Antibody Fv substitutions against a Corynebacterium lamin tail domain-containing protein

The target was a lamin tail domain-containing protein from Corynebacterium: MALAVNVMAAPAIGAPASPIKINEVVTNGDEVSDWVELVNTSGVDVDISGWTAIDDGKKSVAITFPTDTSVPAGGFYRFYTENATPDGSKGFGLGGADSMTIRNTAGEEIDSFKWSKHPRILDDVNTSWSRIPDGAEDQWRECPIVCVRGLGLHVVRESVGVCHG

The starting Fv had a heavy chain (HC) and a light chain (LC), each numbered sequentially: VH: QVQLQQSGGGLVQPGGSMKIFCAASGFTFSEFILDWVRQSPEKGLEWVAEIENKRLKYETYYAESVKGRFTITRDDSKSRMSLQMNSLRAEDTGIYYCSGVHNAQSYWGQGTTVTVSS VL: DIQLTQTPLSLPVSLGDQASISCRSSQSDSQIDYSDRLHWYLQKPGQSPKLLIYKVSNRASGVPDRFSGSGSGTDFTLKISSVEAEDLGVYFCSQEDVETTFGGGTKLEIK

Modelled complex:
Amino acid sequence: MALAVNVMAAPAIGAPASPIKINEVVTNGDEVSDWVELVNTSGVDVDISGWTAIDDGKKSVAITFPTDTSVPAGGFYRFYTENATPDGSKGFGLGGADSMTIRNTAGEEIDSFKWSKHPRILDDVNTSWSRIPDGAEDQWRECPIVCVRGLGLHVVRESVGVCHG
Amino acid sequence: QVQLQQSGGGLVQPGGSMKIFCAASGFTFSEFILDWVRQSPEKGLEWVAEIENKRLKYETYYAESVKGRFTITRDDSKSRMSLQMNSLRAEDTGIYYCSGVHNAQSYWGQGTTVTVSS
Amino acid sequence: DIQLTQTPLSLPVSLGDQASISCRSSQSDSQIDYSDRLHWYLQKPGQSPKLLIYKVSNRASGVPDRFSGSGSGTDFTLKISSVEAEDLGVYFCSQEDVETTFGGGTKLEIK
Repeated sequence: MALAVNVMAAPAIGAPASPIKINEVVTNGDEVSDWVELVNTSGVDVDISGWTAIDDGKKSVAITFPTDTSVPAGGFYRFYTENATPDGSKGFGLGGADSMTIRNTAGEEIDSFKWSKHPRILDDVNTSWSRIPDGAEDQWRECPIVCVRGLGLHVVRESVGVCHG
Repeated sequence: QVQLQQSGGGLVQPGGSMKIFCAASGFTFSEFILDWVRQSPEKGLEWVAEIENKRLKYETYYAESVKGRFTITRDDSKSRMSLQMNSLRAEDTGIYYCSGVHNAQSYWGQGTTVTVSS
Repeated sequence: DIQLTQTPLSLPVSLGDQASISCRSSQSDSQIDYSDRLHWYLQKPGQSPKLLIYKVSNRASGVPDRFSGSGSGTDFTLKISSVEAEDLGVYFCSQEDVETTFGGGTKLEIK
């Protein structure tokens, strides 16, 4: 949260869990792996080294973000969950009824998202579950394939903004 | 022309089992998301189960009222979907429709009646 | 899960009248906004339901332009600009979240 200034002096603002939010989840359709995008809603870089990502699968292996992992101010961080994971772990696939939970190094939940079906549209396109607009608290919607790009070494920033509008 | 043709149904006693079928013609069956929807005077239209298409990995979903008792399956090579209904109850009585959707096209079968009564 | 309430339950009309049918959804427990997955079906007497409008406002193939859908959030409306005899029957709204939910229906009938 970028609200370091309190209008009414310094009553303790309940510490926000984090400005880091799950922003997009691709559960189907990427040729490499299912993947997740995080967004930083603040004006400062956030270090997520040692934070974890996991779903609710019984055999899932939590992903631990490596040292020197940060999410840029107002920016995004994308990671594969099933293959080519950021820590080299085997991770987990994202099923049709599944969840994503991000925890900090203290084990506190930073954000979570639960879904009960793969995202889909009546049309023949792959889709994601996305916060629209980016970082929105309670606005998850399906997002057409135009928001889904292969998650190589270079993540396509435009795909994040397509469903914003 | 696309058609969904249903078969099966009829009278069954409480606790019994029945299997109903939906067969398709005139389109590529594997691309369709397929559902069972039932209708009764008391509850109106009620979704029962769904089986996703090939793209969505054939995932299945069930209404809470039938979970554990009903099984939806499909055989794309035979262009056929079925619903196995076990441990039937009086509240399962109704007209059962199969429904398919693909590319904003929606089709419904003619309906088949399942009556669960002593 | 979402509950859908349709009003009115019965809508008597004369041919050529405009008709308006309302569908109101309950709030969902889900973080996902399913409002754009609101669909309308028509069931004519003795027939199975047929898709009329999908995703709030899109007419299904072959549906005449006298049918229109609108709405957002929890409030949705189906309008028929000039009712014809073939439009008579029961209209259902539906919405998808974890399950597909149907409204209770609105019977469009001759006065």

All structures and binding outcomes here came from computation, and none was measured.

Trial 1 made HC K57S and LC V98M, and ranked lower than the starting design, which served as the reference. HC Lys57 had only grazed target Thr27 and Asn28, while LC Val98 had rested against target Ser116. The variant could not be placed reliably on the target, so the cause remained unclear.

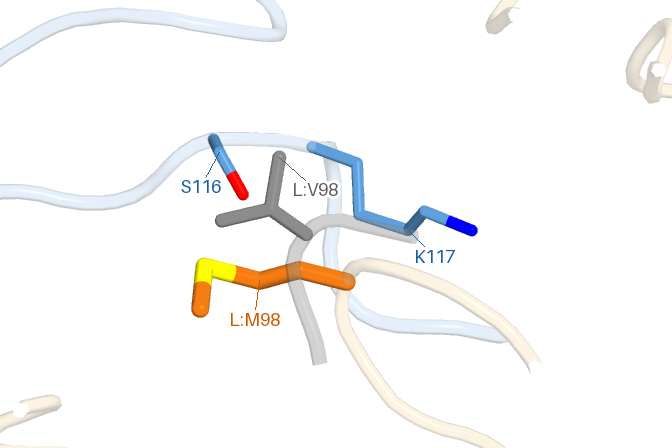
LC V98M is shown beside target Ser116 and Lys117, with the old side chain gray, the new one orange and target residues blue. Only one of the repeated predictions is pictured each time, with dashes for its possible hydrogen bonds; the text counts only contacts that most of the models share.

Trial 2 combined LC I32L and LC E96D, and predicted affinity decreased sharply. LC Ile32 had nestled among target Phe113, Trp115, Trp129 and Trp140, and LC Glu96 had formed a salt bridge with target Arg120. No dependable structure emerged, but shifted branching might fit the aromatic patch poorly, and a shorter acid might not reach the arginine.

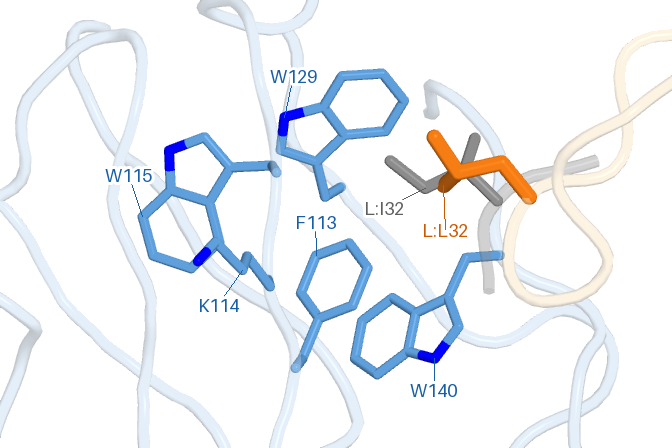
LC I32L is shown with target Phe113, Trp115, Trp129 and Trp140.

In trial 3, HC E50I, LC R37K and LC V98P ranked far lower. HC Glu50 had paired with target Lys117 and Arg120, which isoleucine cannot do. LC Arg37 had bridged to target Glu142 and hydrogen-bonded to the target Arg120 backbone, and the proline replaced the valine beside target Ser116. The new contacts were uncertain, though lost charge pairing was a plausible cost.

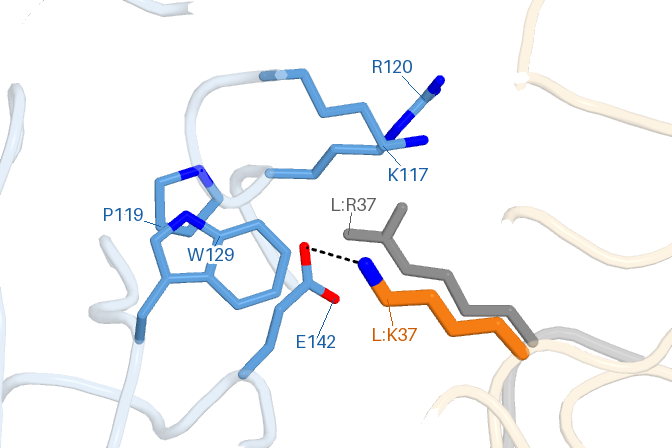
LC R37K is shown with target Lys117, Arg120 and Glu142.

Trial 4, HC E50P with HC E52K, was expected to reduce affinity greatly. Both glutamates had formed salt bridges with target Arg120, and HC Glu50 also with target Lys117. The variant had no trustworthy placement, but removing one negative charge and reversing another probably suited this basic loop badly.

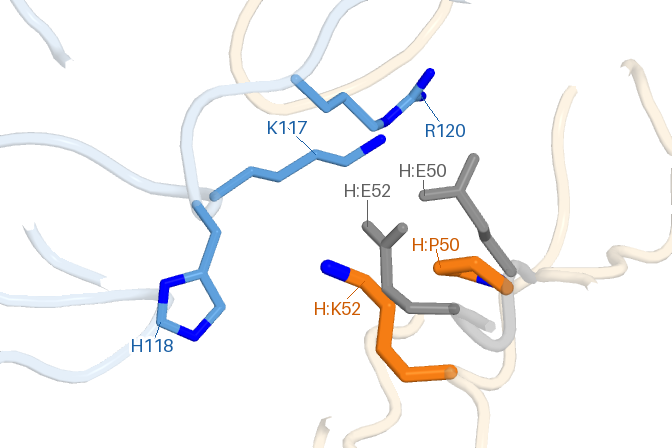
HC E50P and HC E52K are overlaid on the reference pose near target Lys117, His118 and Arg120.

Trial 5 introduced HC E52W and HC R55L, with a large decrease in predicted affinity. Bulky, neutral tryptophan could not reproduce the salt bridge from HC Glu52 to target Arg120. HC Arg55 had bonded to target Asn28 through its backbone, and the model was too uncertain to show whether leucine kept that bond.

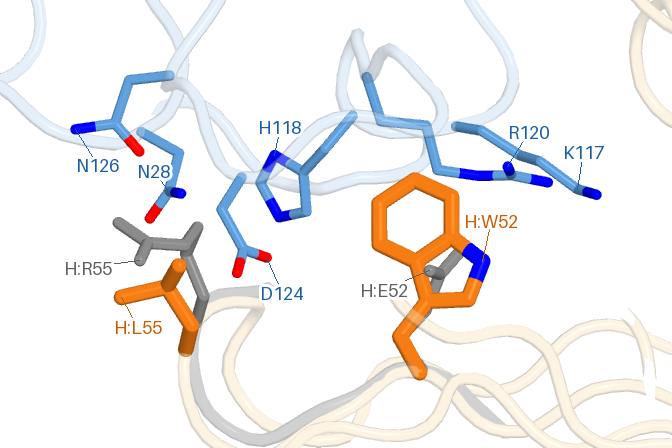
HC E52W and HC R55L are overlaid on the reference pose near target Asn28, His118 and Arg120.

Trial 6 made LC I32Y, LC Y34E and LC Y54A, and ranked far below the reference. These put a hydroxyl into the target's aromatic patch, set an acid where LC Tyr34 had brushed target Trp129, and removed the ring that lay against target Leu122. Any of them might have spoiled nonpolar packing, but no reliable pose was available to tell.

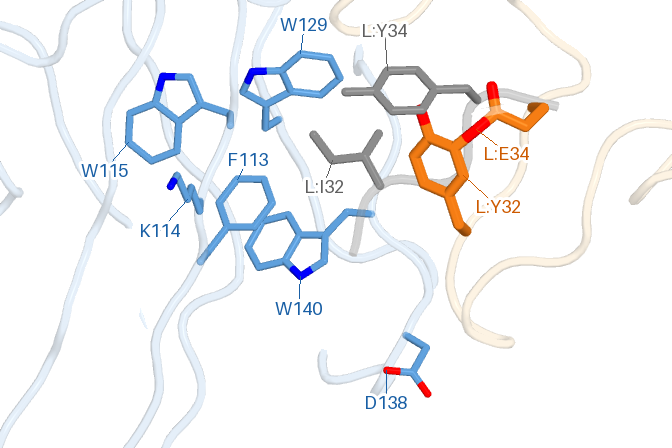
LC I32Y and LC Y34E are overlaid on the reference pose near target Phe113, Trp129 and Trp140.

Trial 7 combined HC V101K and LC Q31M, and predicted affinity increased. HC Lys101 kept valine's contact with target Leu122, although its charge sat near the equally positive target Arg120. LC Met31 preserved the backbone hydrogen bonding to target Trp140 and leaned on target Asp138 instead of Phe113. Elsewhere, LC Arg37 gained a bond to the target His118 backbone, and LC His39 met target Leu122. These additions may have outweighed the repulsion, though neither substitution was tested alone. Both entered the reference.

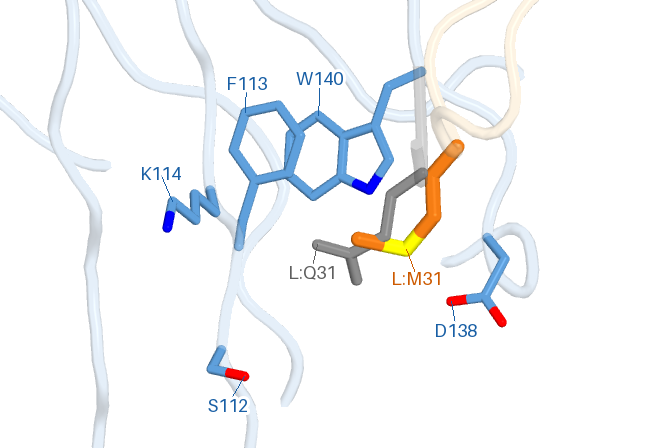
LC Q31M is shown with target Phe113, Asp138 and Trp140.

In trial 8, HC R55F and LC I32T were expected to reduce affinity substantially. HC Phe55 stayed against target Val125 but exchanged arginine's hydrogen bond to target Asn126 for a backbone bond to target Asn28. LC Thr32 only skimmed the aromatic rings that isoleucine had pressed against. The bonds from LC Met31 to target Trp140 and from LC Arg37 to target His118 also vanished, suggesting that small, polar threonine anchored its loop poorly.

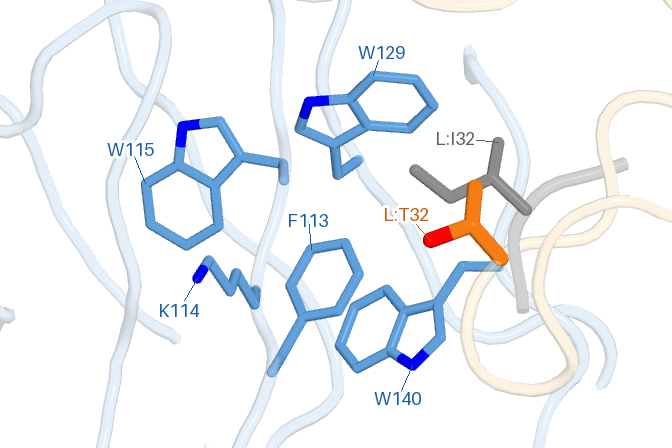
LC I32T is shown with target Phe113, Trp129 and Trp140.

Trial 9, HC L56Y with LC V98N, ranked lower. HC Tyr56 added hydrogen bonds to the target backbone at Pro119 and Ile121 but gave up leucine's contact with target Val125. Neighbouring HC Arg55 left target Val125 and Asn126, and LC Asn98 lacked valine's backbone bond to target Lys117. The new polar contacts apparently did not repay these losses.

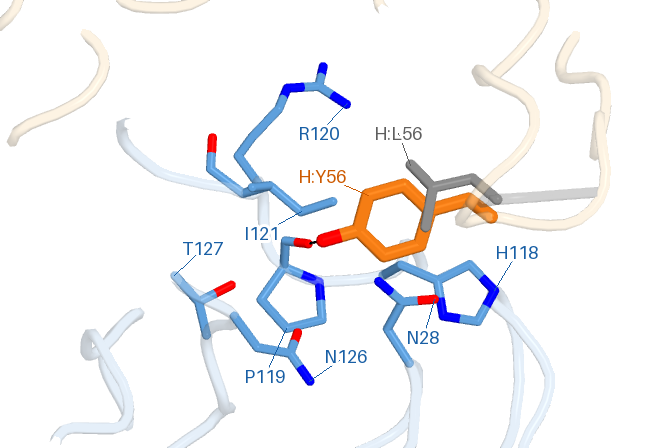
HC L56Y is shown with target Asn28, His118, Pro119 and Ile121.

Trial 10 introduced HC N53D, HC A104L and LC I32F, which together were expected to enhance affinity. HC Leu104 retained alanine's backbone bond to target Asp123 and also reached target Leu122. LC Phe32 kept contact with target Phe113, Trp129 and Trp140 and added Trp115. HC position 53 had no lasting target contact before or after. Fuller nonpolar packing was a likely explanation, although individual contributions could not be separated. All three were carried forward.

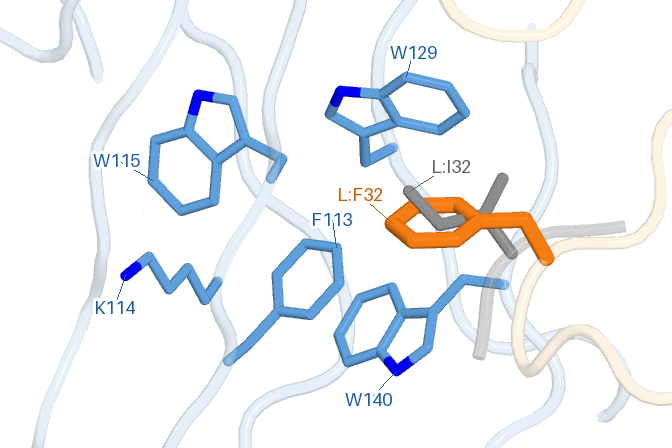
LC I32F is shown with target Phe113, Trp115, Trp129 and Trp140.

Trial 11 made HC I33V and HC R55K, and predicted affinity decreased steeply. HC Ile33 had lain against target Arg120 and Asp123, while HC Arg55 had touched target Val125 and bonded to the target Asp123 backbone. Shorter side chains might have missed these contacts, but the variant's position was unresolved.

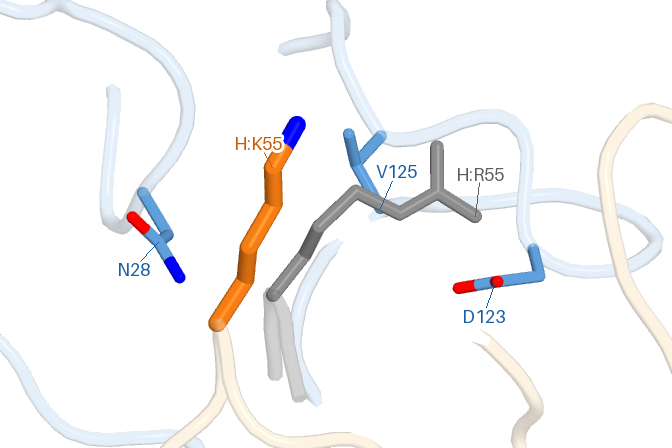
HC R55K is shown with target Asn28, Asp123 and Val125.

In trial 12, HC F32Y, HC H102R and LC Y34R ranked far lower. HC position 32 still made no steady contact, and HC position 102 still only grazed target Asp123. LC Arg34 lost tyrosine's packing against target Trp129 and found no other partner. LC Phe32 also lost target Trp115, and LC Arg37 its bond to the target Arg120 backbone, suggesting a loosened LC loop.

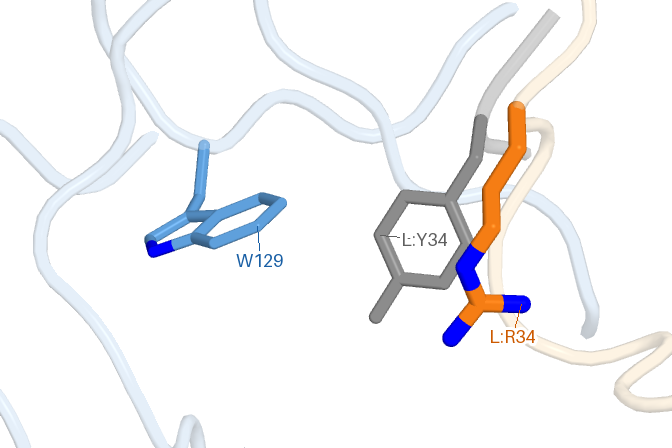
LC Y34R is shown with target Trp129.

Trial 13 combined HC L56T, LC F32Y and LC D97Q, giving a large decrease in predicted affinity. HC Leu56 had contacted target Asn28, His118 and Val125, whereas LC Asp97 had scarcely reached target Lys117. No convincing complex was modelled. Threonine offered less nonpolar surface, and tyrosine's hydroxyl may have suited the target's aromatic patch poorly.

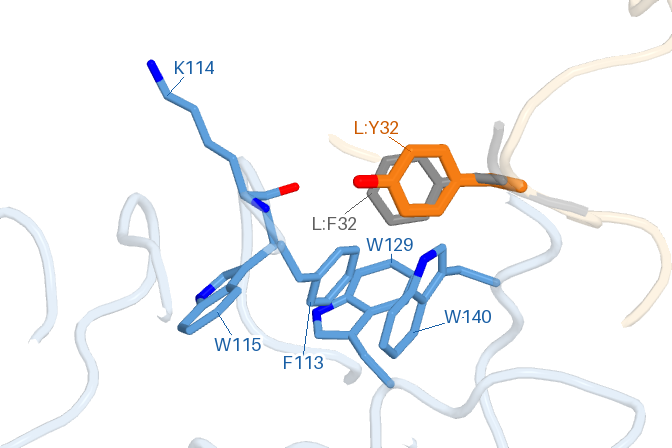
LC F32Y is shown with target Phe113, Trp115, Trp129 and Trp140.

Trial 14, HC H102R with LC Y34R, was expected to reduce affinity. HC Arg102 remained marginal, LC Arg34 again left target Trp129, and LC Arg37 again lost the target Arg120 backbone. New contacts from LC Glu96 to target Leu122 and LC Asp97 to target Lys117 seemingly did not compensate. The milder decline than in trial 12 suggested an extra cost from HC F32Y, which had no direct contact to explain it.

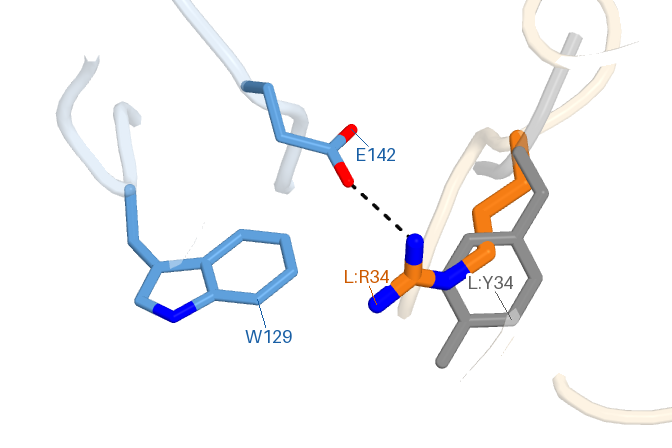
LC Y34R is shown with target Trp129 and Glu142.

Trial 15 introduced HC I33K, HC R55K and HC N103D, and ranked much lower. Lysine replaced the isoleucine beside target Arg120, aspartate replaced an asparagine whose backbone bonded to target Asp123, and the arginine against target Val125 was shortened. Like charges may have repelled at the first two of these sites, though no credible pose confirmed it.

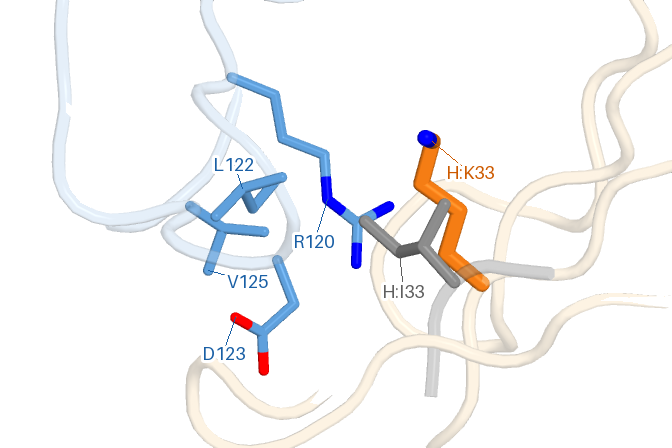
HC I33K is shown with target Arg120, Leu122 and Asp123.

In trial 16, HC I33Y, LC F32Y and LC D36E greatly decreased predicted affinity. They added bulk beside target Arg120 and Asp123, brought a hydroxyl to the aromatic patch, and lengthened the acid paired with target Arg141. The resulting contacts could not be established. Every variant with LC Tyr32 had fared badly, but always alongside other substitutions.

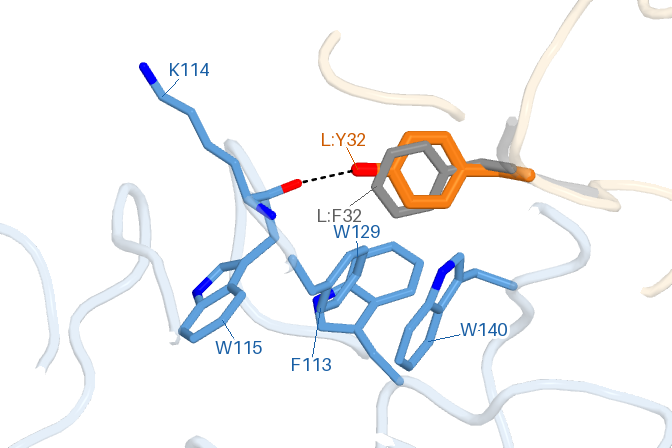
LC F32Y is shown among target Phe113, Trp115, Trp129 and Trp140.

Trial 17 made LC Y34R and LC R37Q, and ranked higher. LC Arg34 traded tyrosine's contact with target Trp129 for a salt bridge with target Glu142, previously the partner of LC Arg37. LC Gln37 hydrogen-bonded to that glutamate and kept the bond to the target Arg120 backbone. Since LC Arg34 had gone unpaired in trials 12 and 14, removing the competing arginine probably freed the glutamate for it. Both substitutions were kept.

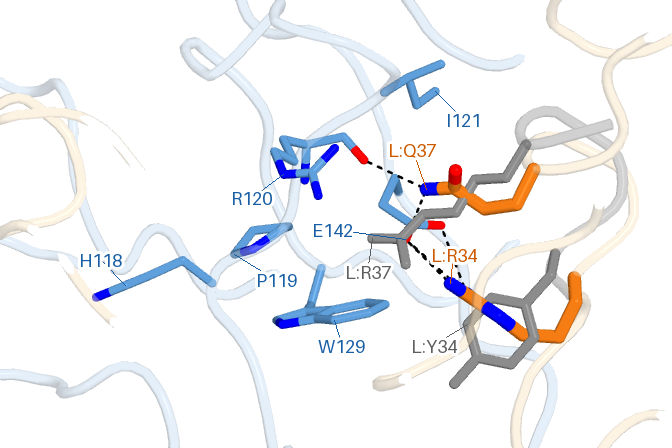
LC Y34R and LC R37Q are shown with target Arg120, Trp129 and Glu142.

The trial 17 design was the best overall and ranked far higher than the start. It carried HC N53D, V101K and A104L with LC Q31M, I32F, Y34R and R37Q: VH: QVQLQQSGGGLVQPGGSMKIFCAASGFTFSEFILDWVRQSPEKGLEWVAEIEDKRLKYETYYAESVKGRFTITRDDSKSRMSLQMNSLRAEDTGIYYCSGKHNLQSYWGQGTTVTVSS VL: DIQLTQTPLSLPVSLGDQASISCRSSQSDSMFDRSDQLHWYLQKPGQSPKLLIYKVSNRASGVPDRFSGSGSGTDFTLKISSVEAEDLGVYFCSQEDVETTFGGGTKLEIK

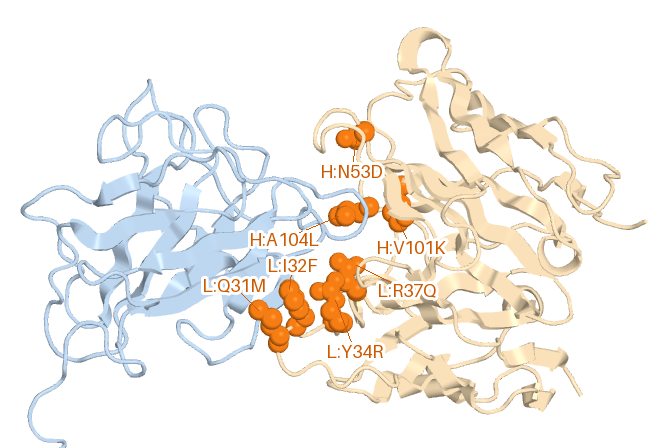
The final complex is shown with the target pale blue, the binder pale orange and side chains differing from the start as orange spheres.

The predictions favored acids at HC Glu50, HC Glu52 and LC Glu96 facing target Lys117 and Arg120, and at LC Asp36 facing target Arg141. Target Glu142 appeared best served by one arginine and a neutral hydrogen-bond donor, LC Arg34 with LC Gln37. The favored packing placed LC Phe32 against target Phe113, Trp129 and Trp140, flanked by backbone bonds from LC Met31 and LC Asp33 to target Trp140. HC Leu104, HC Lys101, LC His39 and LC Tyr54 surrounded target Leu122, while HC Ile33, HC Arg55 and HC Leu56 covered more of that loop.

Although substitutions were always tried in groups, the predictions argued against removing, reversing or resizing those acids, against leucine, threonine or tyrosine at LC position 32, and against arginine at both LC positions 34 and 37. They also favored leaving HC positions 33, 55 and 56 unchanged, even when a replacement looked conservative.